The surface this nanobody covers is made of one side of a helix, the loop that follows it, and neighbouring strands and loops. It offers small alanine side chains, exposed backbone and several charged groups, and it belongs to the UPF0235 protein CL574_03825 from Sphingomonadales. All structures and binding effects described here are inferred by computation, and none has been observed in an experiment.

The target sequence is: MKRSVAEFPDRAELHAILDPEGRVRVKATPGARQDTMKIEEGRLVIKTRAKPQDGAANRALCEMLALAYGVAKSRCQLIRGDTARDKSFRIEI

The starting nanobody (VHH) is: EVQLLESGGGEVQPGGSLRLSCAASGFTVSTSVMSWYRQAPGKQREWVSHINTSGSTNYAESVKGRFTISRDNAKNTLYLQMSSLRAEDTAVYYCARLEDDGGIFRRVWGQGTLVTVKP

Here is the predicted structure of the unmutated complex.
Amino acid sequence: MKRSVAEFPDRAELHAILDPEGRVRVKATPGARQDTMKIEEGRLVIKTRAKPQDGAANRALCEMLALAYGVAKSRCQLIRGDTARDKSFRIEI
Amino acid sequence: EVQLLESGGGEVQPGGSLRLSCAASGFTVSTSVMSWYRQAPGKQREWVSHINTSGSTNYAESVKGRFTISRDNAKNTLYLQMSSLRAEDTAVYYCARLEDDGGIFRRVWGQGTLVTVKP
């Protein structure tokens, strides 16, 4: 583990907010001072140190989601919000 | 055998209230994350709320402030108190248990109970 998130939500909580298709909504903040993740109103609020430039934040979000959900990075896919802070990811369980 | 049996659905006017129940057997409700989902006609099933093993709750934005999830451990029953009901709340409501088998998660579903909010 390269740099741990100070605290991830409990893994059961993370799985509980997936819809039956494995989707979760994410509110992203790139360029933050540290990587953090929390659950608010059934969505993930994620801060990442990754810069907001082309694709870097999205790749960092996939890495954080994979670590949090306990799945391989290839099982986390951005499906909506490529350039928006409000995003949706599919987590292939 | 794990079973979840929902009840309490029915017809209600806008602004009305209903309480849904989910009677559980084969496990103790307080040992699992328990959830409510709903499926409106022609739509995919969506998460509504859950209560974790410590009793902490979380709600979808669309229902927060109007719905309350709770459990009664003595009756082994999960509840969803619904208030200020709107037409868009019309759906079949499902109780779900999140099973954790060594880090492998799956859901066990009840049969559903229909809530109709008449326009």

Residues are numbered sequentially along each chain, without an antibody numbering scheme. At the start, the binder's CDR2 and CDR3 loops meet the target helix from R11 to I17, while its framework reaches the end of that helix and target P20, R23, E41 and G42. Each mutant is made from the best design so far, called the parent sequence.

What does Y59L, in the binder's CDR2, do to predicted affinity? It stays about level, and the parent sequence is kept. Tyrosine only grazes target E41 and G42, and leucine does the same. Elsewhere, binder Q44 gains a hydrogen bond to target E21, binder E61 forms a backbone hydrogen bond with target E41, and binder H50 stops packing against target E13. The aromatic ring seems to contribute little at this edge of the interface.

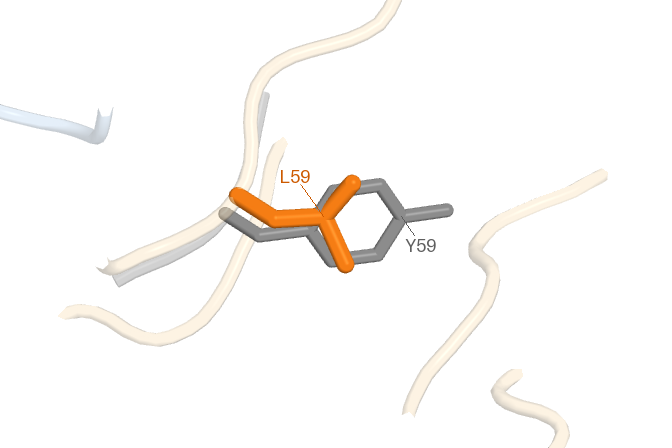
Y59L is shown with the old side chain in gray and the new one in orange; target residues, blue in the close-ups, are too distant to be drawn here. Here and below, any dashes link polar atoms that lie close in one sampled model; the discussion ignores those that don't recur across predictions.

How does N52R, also in CDR2, compare with the parent sequence? It scores far below it. Asparagine donates a hydrogen bond to target E13, and with arginine the binder cannot be placed reliably. A positive charge beside a glutamate looks attractive, but arginine may be too long for a spot that a short amide already spans.

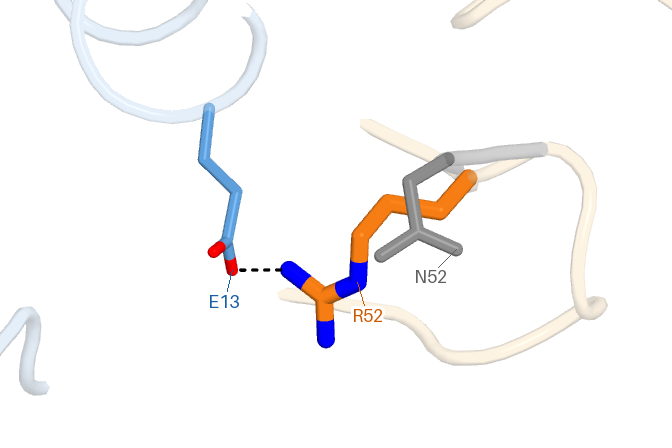
N52R is shown beside target E13.

What follows from the CDR2 substitution N58R? Predicted binding is much stronger, and this mutant becomes the parent sequence. Asparagine only brushes target I39, E41 and G42. Arginine lies against target E13 and I39, forming a salt bridge with the glutamate and a hydrogen bond to the isoleucine's backbone. Binder R107 also gains a hydrogen bond to the backbone of target A16. Here arginine's length plausibly helps, letting it link the target's helix to a nearby strand.

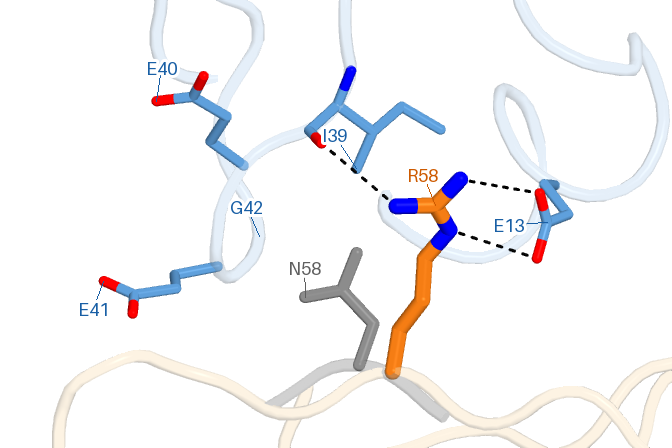
N58R is shown with target E13, I39, E40, E41 and G42.

Does H50K, in CDR2, change predicted affinity? Yes, it falls steeply. Histidine hydrogen-bonds to target E13 and rests against both E13 and A16, whereas the lysine mutant has no dependable bound model. Lysine could in principle pair with the glutamate, but a flexible chain probably cannot replace a compact ring that packs and bonds at once.

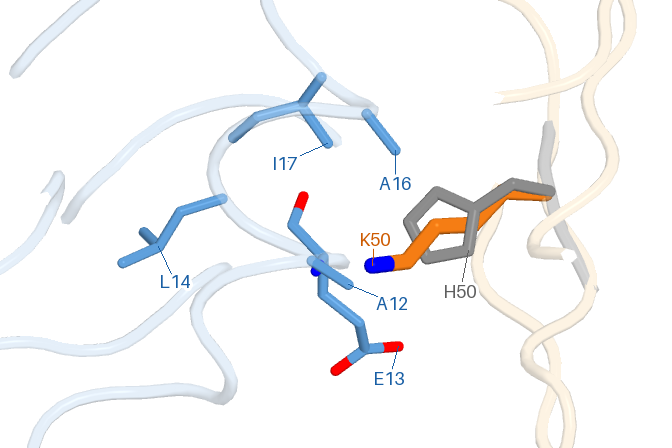
H50K is laid onto the parent sequence's pose, near target A12, E13, L14, A16 and I17.

How does R107F, in CDR3, fare? Predicted binding is much weaker. Arginine donates hydrogen bonds to the backbone of target H15, A16 and L18, where the helix gives way to a loop. Phenylalanine merely leans on A16, and the hydrogen bond from binder Q44 to target R23 also disappears. Carbonyl oxygens at the end of a helix lack their usual partners, so the likely cost is the removal of a donor that satisfies them.

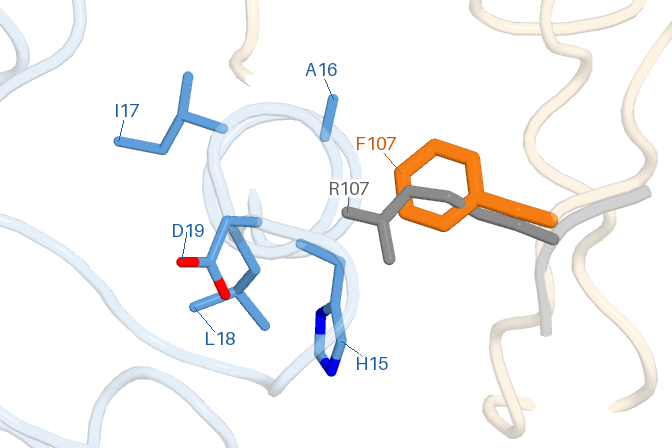
R107F is shown against the target stretch from H15 to D19.

What is the effect of F105N, in the same loop? The mutant scores far below the parent sequence. Phenylalanine covers target R11, A12 and H15 along the helix, and with asparagine no convincing complex emerges. A small polar amide presumably cannot supply the broad nonpolar face that this patch accommodates.

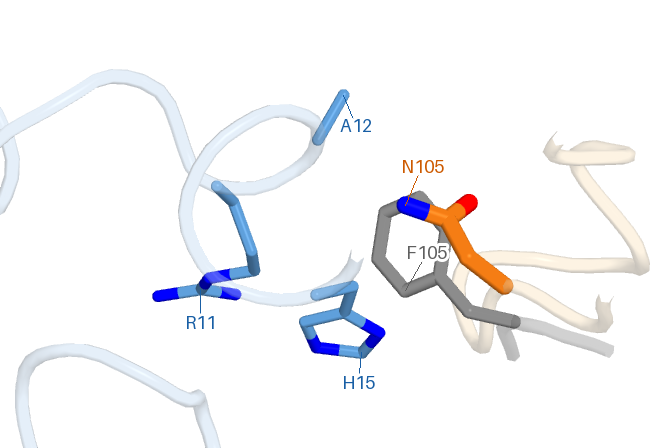
F105N is shown with target R11, A12 and H15.

Where does the CDR2 mutant Y59R stand? It scores about level with the parent sequence and is not carried forward. Arginine, like tyrosine, only skims target E41 and G42, and it forms no salt bridge with the glutamate. Binder R107 loses its hydrogen bond to the backbone of target A16 at no evident cost. Having an opposite charge in the neighbourhood does not ensure a useful pair.

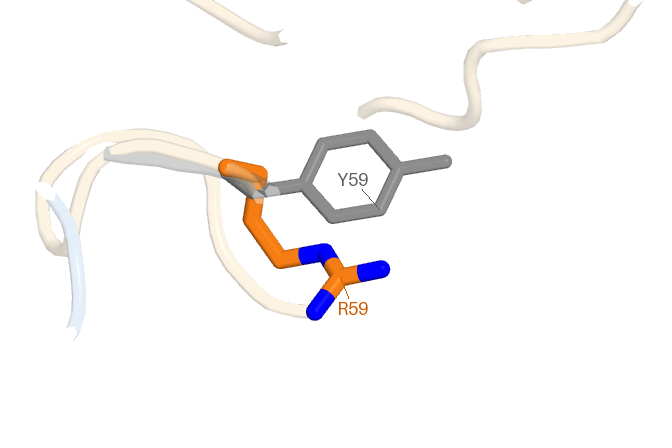
Y59R is shown with no target residue near enough to be drawn.

What happens with R107M in CDR3? Predicted affinity falls sharply. Methionine is long and flexible like arginine, but its side chain cannot donate hydrogen bonds to the backbone of target H15, A16 and L18. The mutant's position on the target is uncertain, which suggests that reach alone is insufficient.

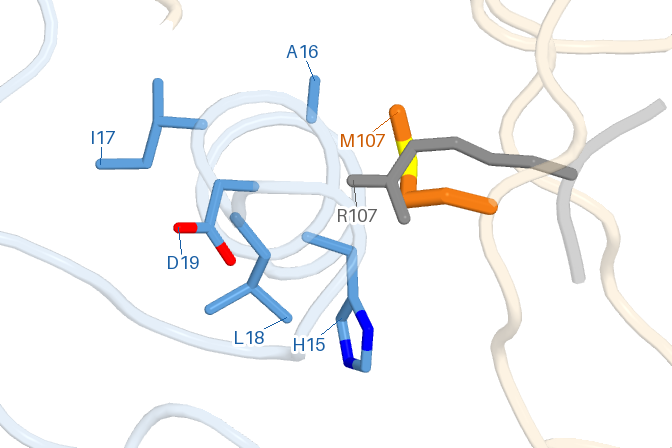
R107M is shown beside target H15, A16, I17, L18 and D19.

How does predicted binding respond to R58P in CDR2? It is about unchanged, and the parent sequence keeps R58. Proline gives up the salt bridge to target E13 and the contacts with target I39, retaining only a faint touch on E13, while binder W47 gains packing against target E41. These contacts do not readily explain the tie. Proline's rigid ring might compensate by holding the binder's backbone in a suitable shape, so arginine's bonds appear to be only one way of serving this position.

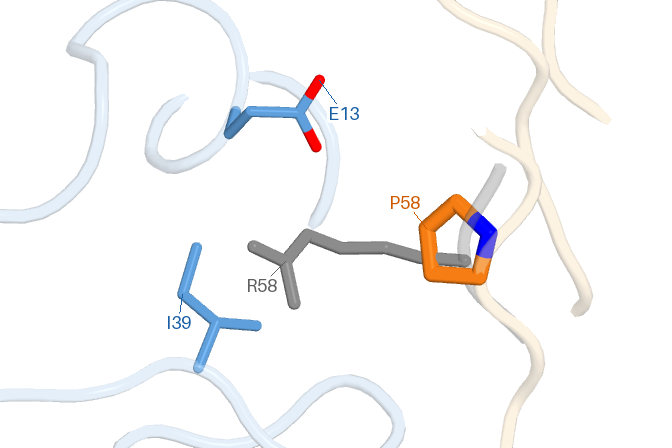
R58P is shown with target E13 and I39.

What does the CDR3 substitution F105H do? It makes predicted binding far weaker. Histidine keeps a flat ring where phenylalanine meets target R11, A12 and H15, yet no reliable bound arrangement is found. Its ring is smaller and more polar, so aromatic character alone does not seem to be enough.

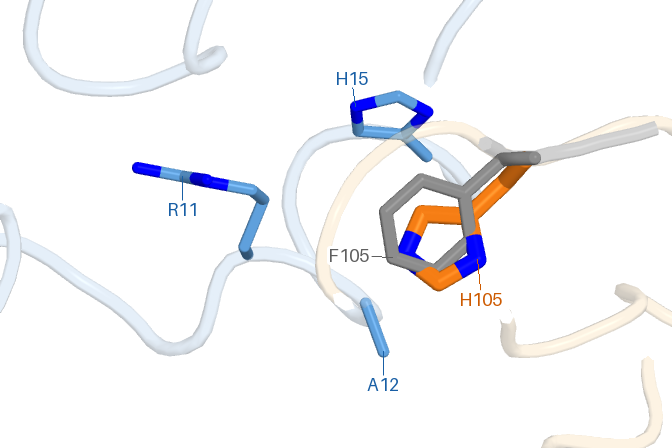
F105H is shown next to target R11, A12 and H15.

How does R107S, in CDR3, score? It scores far below the parent sequence. Serine can donate a hydrogen bond, but it is probably too short to reach the backbone of target H15, A16 and L18 as arginine does. The modelling yields no trustworthy placement from which to read new contacts.

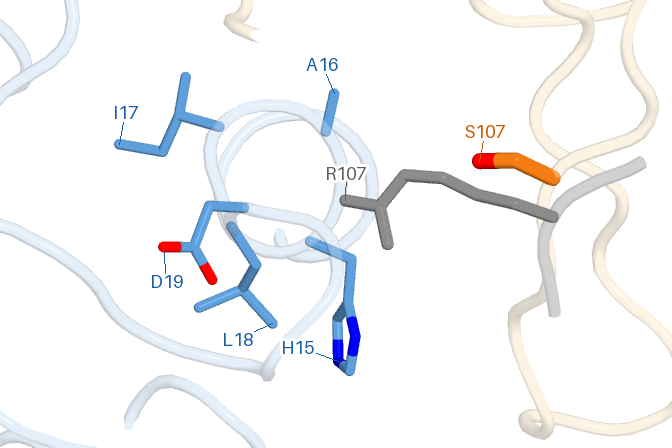
R107S is shown with target residues H15 through D19.

What becomes of predicted affinity with R107D? It falls a long way, and the binder has no well-defined place on the target. Aspartate puts a short, negatively charged acceptor where arginine donates to the backbone of target H15, A16 and L18. Those carbonyl oxygens are acceptors too, so the pairing is expected to be unfavorable.

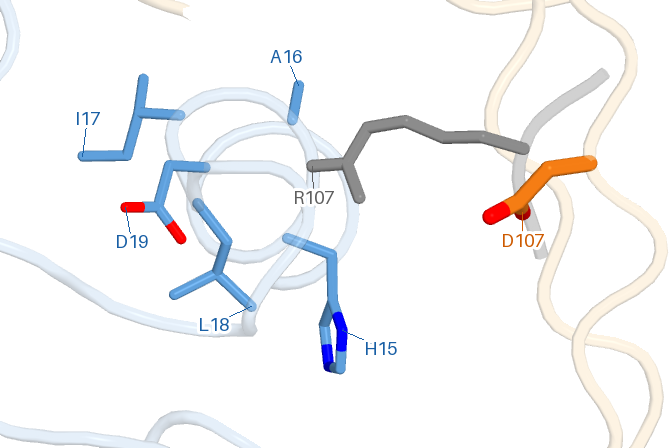
R107D is overlaid on the parent sequence's pose, beside target H15 through D19.

And how does R107L fare at that position? Predicted binding is much weaker, with no credible model of the complex. Leucine offers nonpolar bulk and nothing for the target's backbone oxygens to bond with. Taken with phenylalanine, methionine, serine and aspartate, it points to a need for both length and hydrogen-bond donors, which arginine combines.

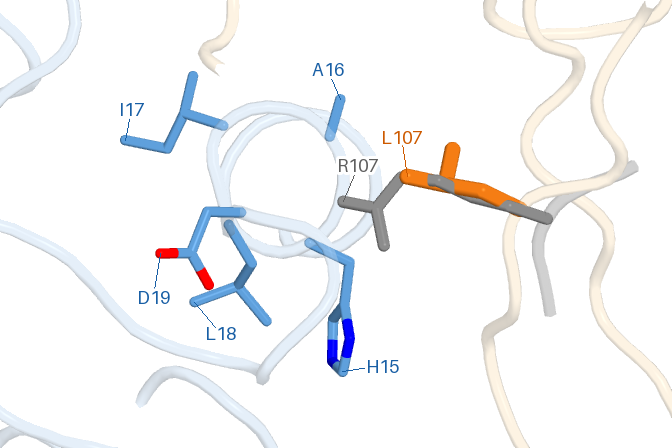
R107L is placed on the parent sequence's pose, with target H15 through D19.

What is the result of S35W, in CDR1? Predicted affinity falls greatly. Serine makes only marginal contact with target A16, and the tryptophan mutant cannot be positioned with confidence. A light contact need not mean there is room to spare: the large indole ring may crowd the target helix or the binder's own neighbouring side chains.

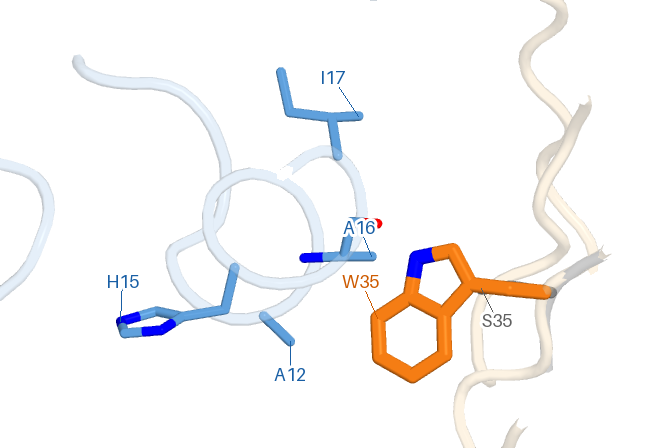
S35W is superimposed on the parent sequence's pose, near target A12, H15, A16 and I17.

How does V33Y, also in CDR1, compare? It scores far below the parent sequence. Valine just reaches target A12 and A16, and with tyrosine the way the binder sits is unresolved. A long, rigid ring with a polar tip may be more than the space facing these alanines can hold.

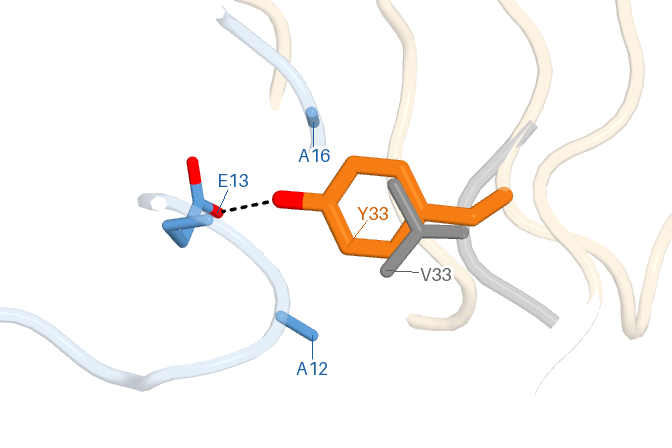
V33Y is shown facing target A12, E13 and A16.

What does R58V, in CDR2, mean for predicted binding? It becomes far weaker, and no dependable complex is obtained. Valine cannot reproduce arginine's salt bridge with target E13 or its hydrogen bond to the backbone of target I39. Proline lacks these too and is tolerated, so their loss is an incomplete explanation. Valine may provide neither arginine's bonds nor proline's backbone constraint.

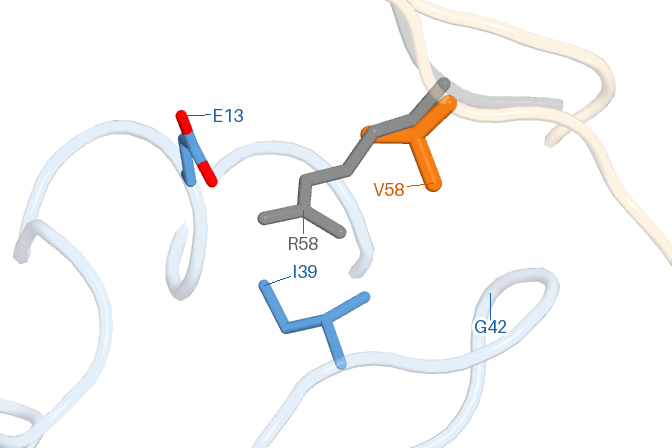
R58V is shown with target E13, I39 and G42.

Does F105L, in CDR3, alter predicted affinity? It does, with a large fall. Leucine is nonpolar like the phenylalanine that lies over target R11, A12 and H15, but the mutant has no clear binding position. Together with asparagine and histidine, this suggests that the patch favors a side chain that is large, flat and nonpolar all at once.

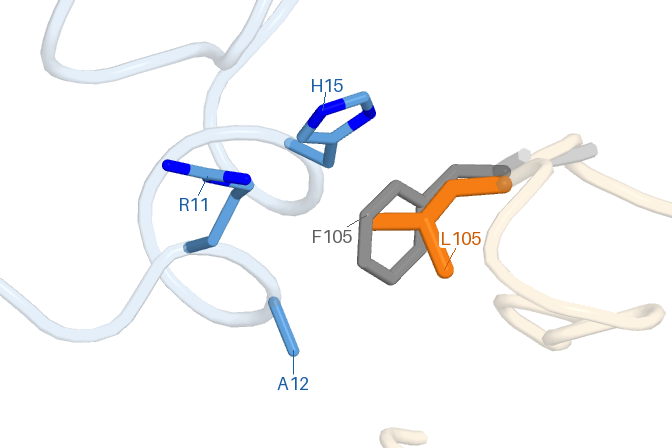
F105L is shown alongside target R11, A12 and H15.

What comes of V33I in CDR1? Predicted affinity rises, and this mutant becomes the parent sequence. Where valine scarcely meets target A12 and A16, isoleucine packs against both and against target E13. Binder R58 no longer packs against E13, though it keeps the salt bridge. The added carbon probably fills a small gap that cannot take something as large as tyrosine.

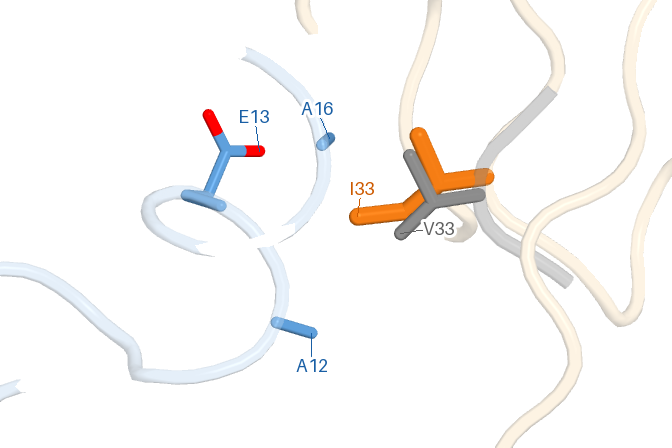
V33I is shown with target A12, E13 and A16.

Where does the CDR2 mutant R58E land? It scores far below the parent sequence, which is retained. Arginine pairs with target E13, rests on target I39 and donates a hydrogen bond to its backbone, while the glutamate mutant gives no reliable bound structure. Reversing the charge removes that donor and probably adds repulsion from target E13, with target E40 and E41 also nearby.

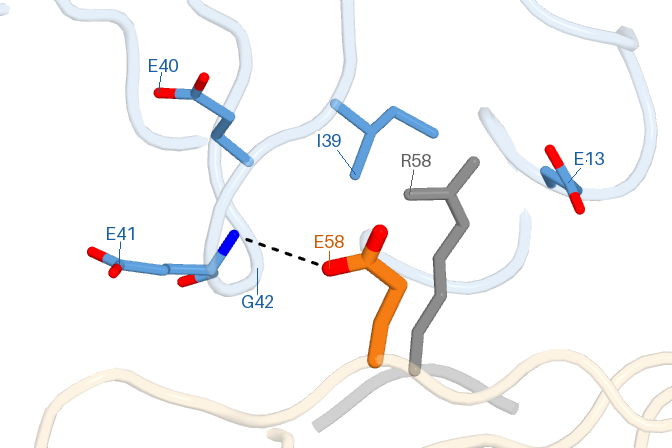
R58E is shown among target E13, I39, E40, E41 and G42.

The best design overall is V33I+N58R. It scores far above the starting nanobody, and its interface is predicted with moderate confidence.

Its sequence is: EVQLLESGGGEVQPGGSLRLSCAASGFTVSTSIMSWYRQAPGKQREWVSHINTSGSTRYAESVKGRFTISRDNAKNTLYLQMSSLRAEDTAVYYCARLEDDGGIFRRVWGQGTLVTVKP

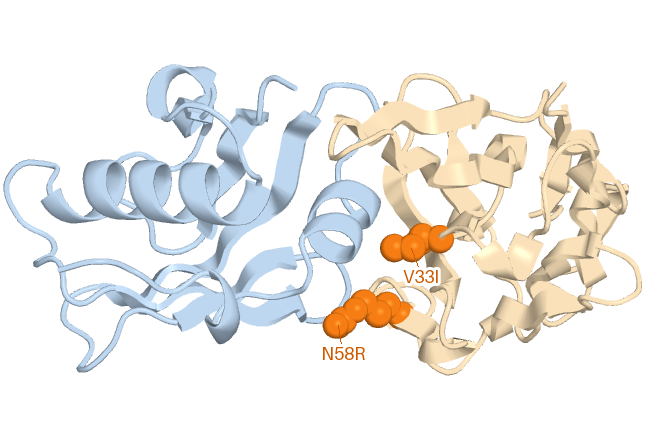
The whole final complex is shown with the target in pale blue, the binder in pale orange and the side chains of V33I+N58R as orange spheres.

The predictions favor a binder that fits closely over the target helix and supplies hydrogen-bond donors at its end. On the binder, position 105 calls for phenylalanine's broad nonpolar ring over target R11, A12 and H15, and position 33 for a modest aliphatic side chain, with isoleucine the best of those tried. Position 107 calls for arginine, which bonds to the backbone of target H15 and L18 in the final model. Around target E13, the favored binder residues are the compact donors H50 and N52, joined by the longer R58, which also reaches target I39. Proline scores about as well at 58, for reasons the contacts leave open, and peripheral position 59 accepts leucine or arginine with little effect.

Other binder residues share the modelled interface, although no substitution tests them. L98 and W47 pack against the helix, Y37 bonds to the backbone of target A16 and L18, and Y37, R45 and W109 surround target P20. Binder Q44 hydrogen-bonds to target R23, while binder E61 and K64 form salt bridges with target R43 and E41, respectively.

The predictions disfavor bulky aromatics at binder positions 33 and 35, smaller or more polar side chains at 105, valine or a negative charge at 58, and every replacement tried at 107. They also disfavor adding positive charge simply because a target glutamate is close, as at binder positions 50 and 52: a charge appears to help only where the side chain's length and direction suit the site.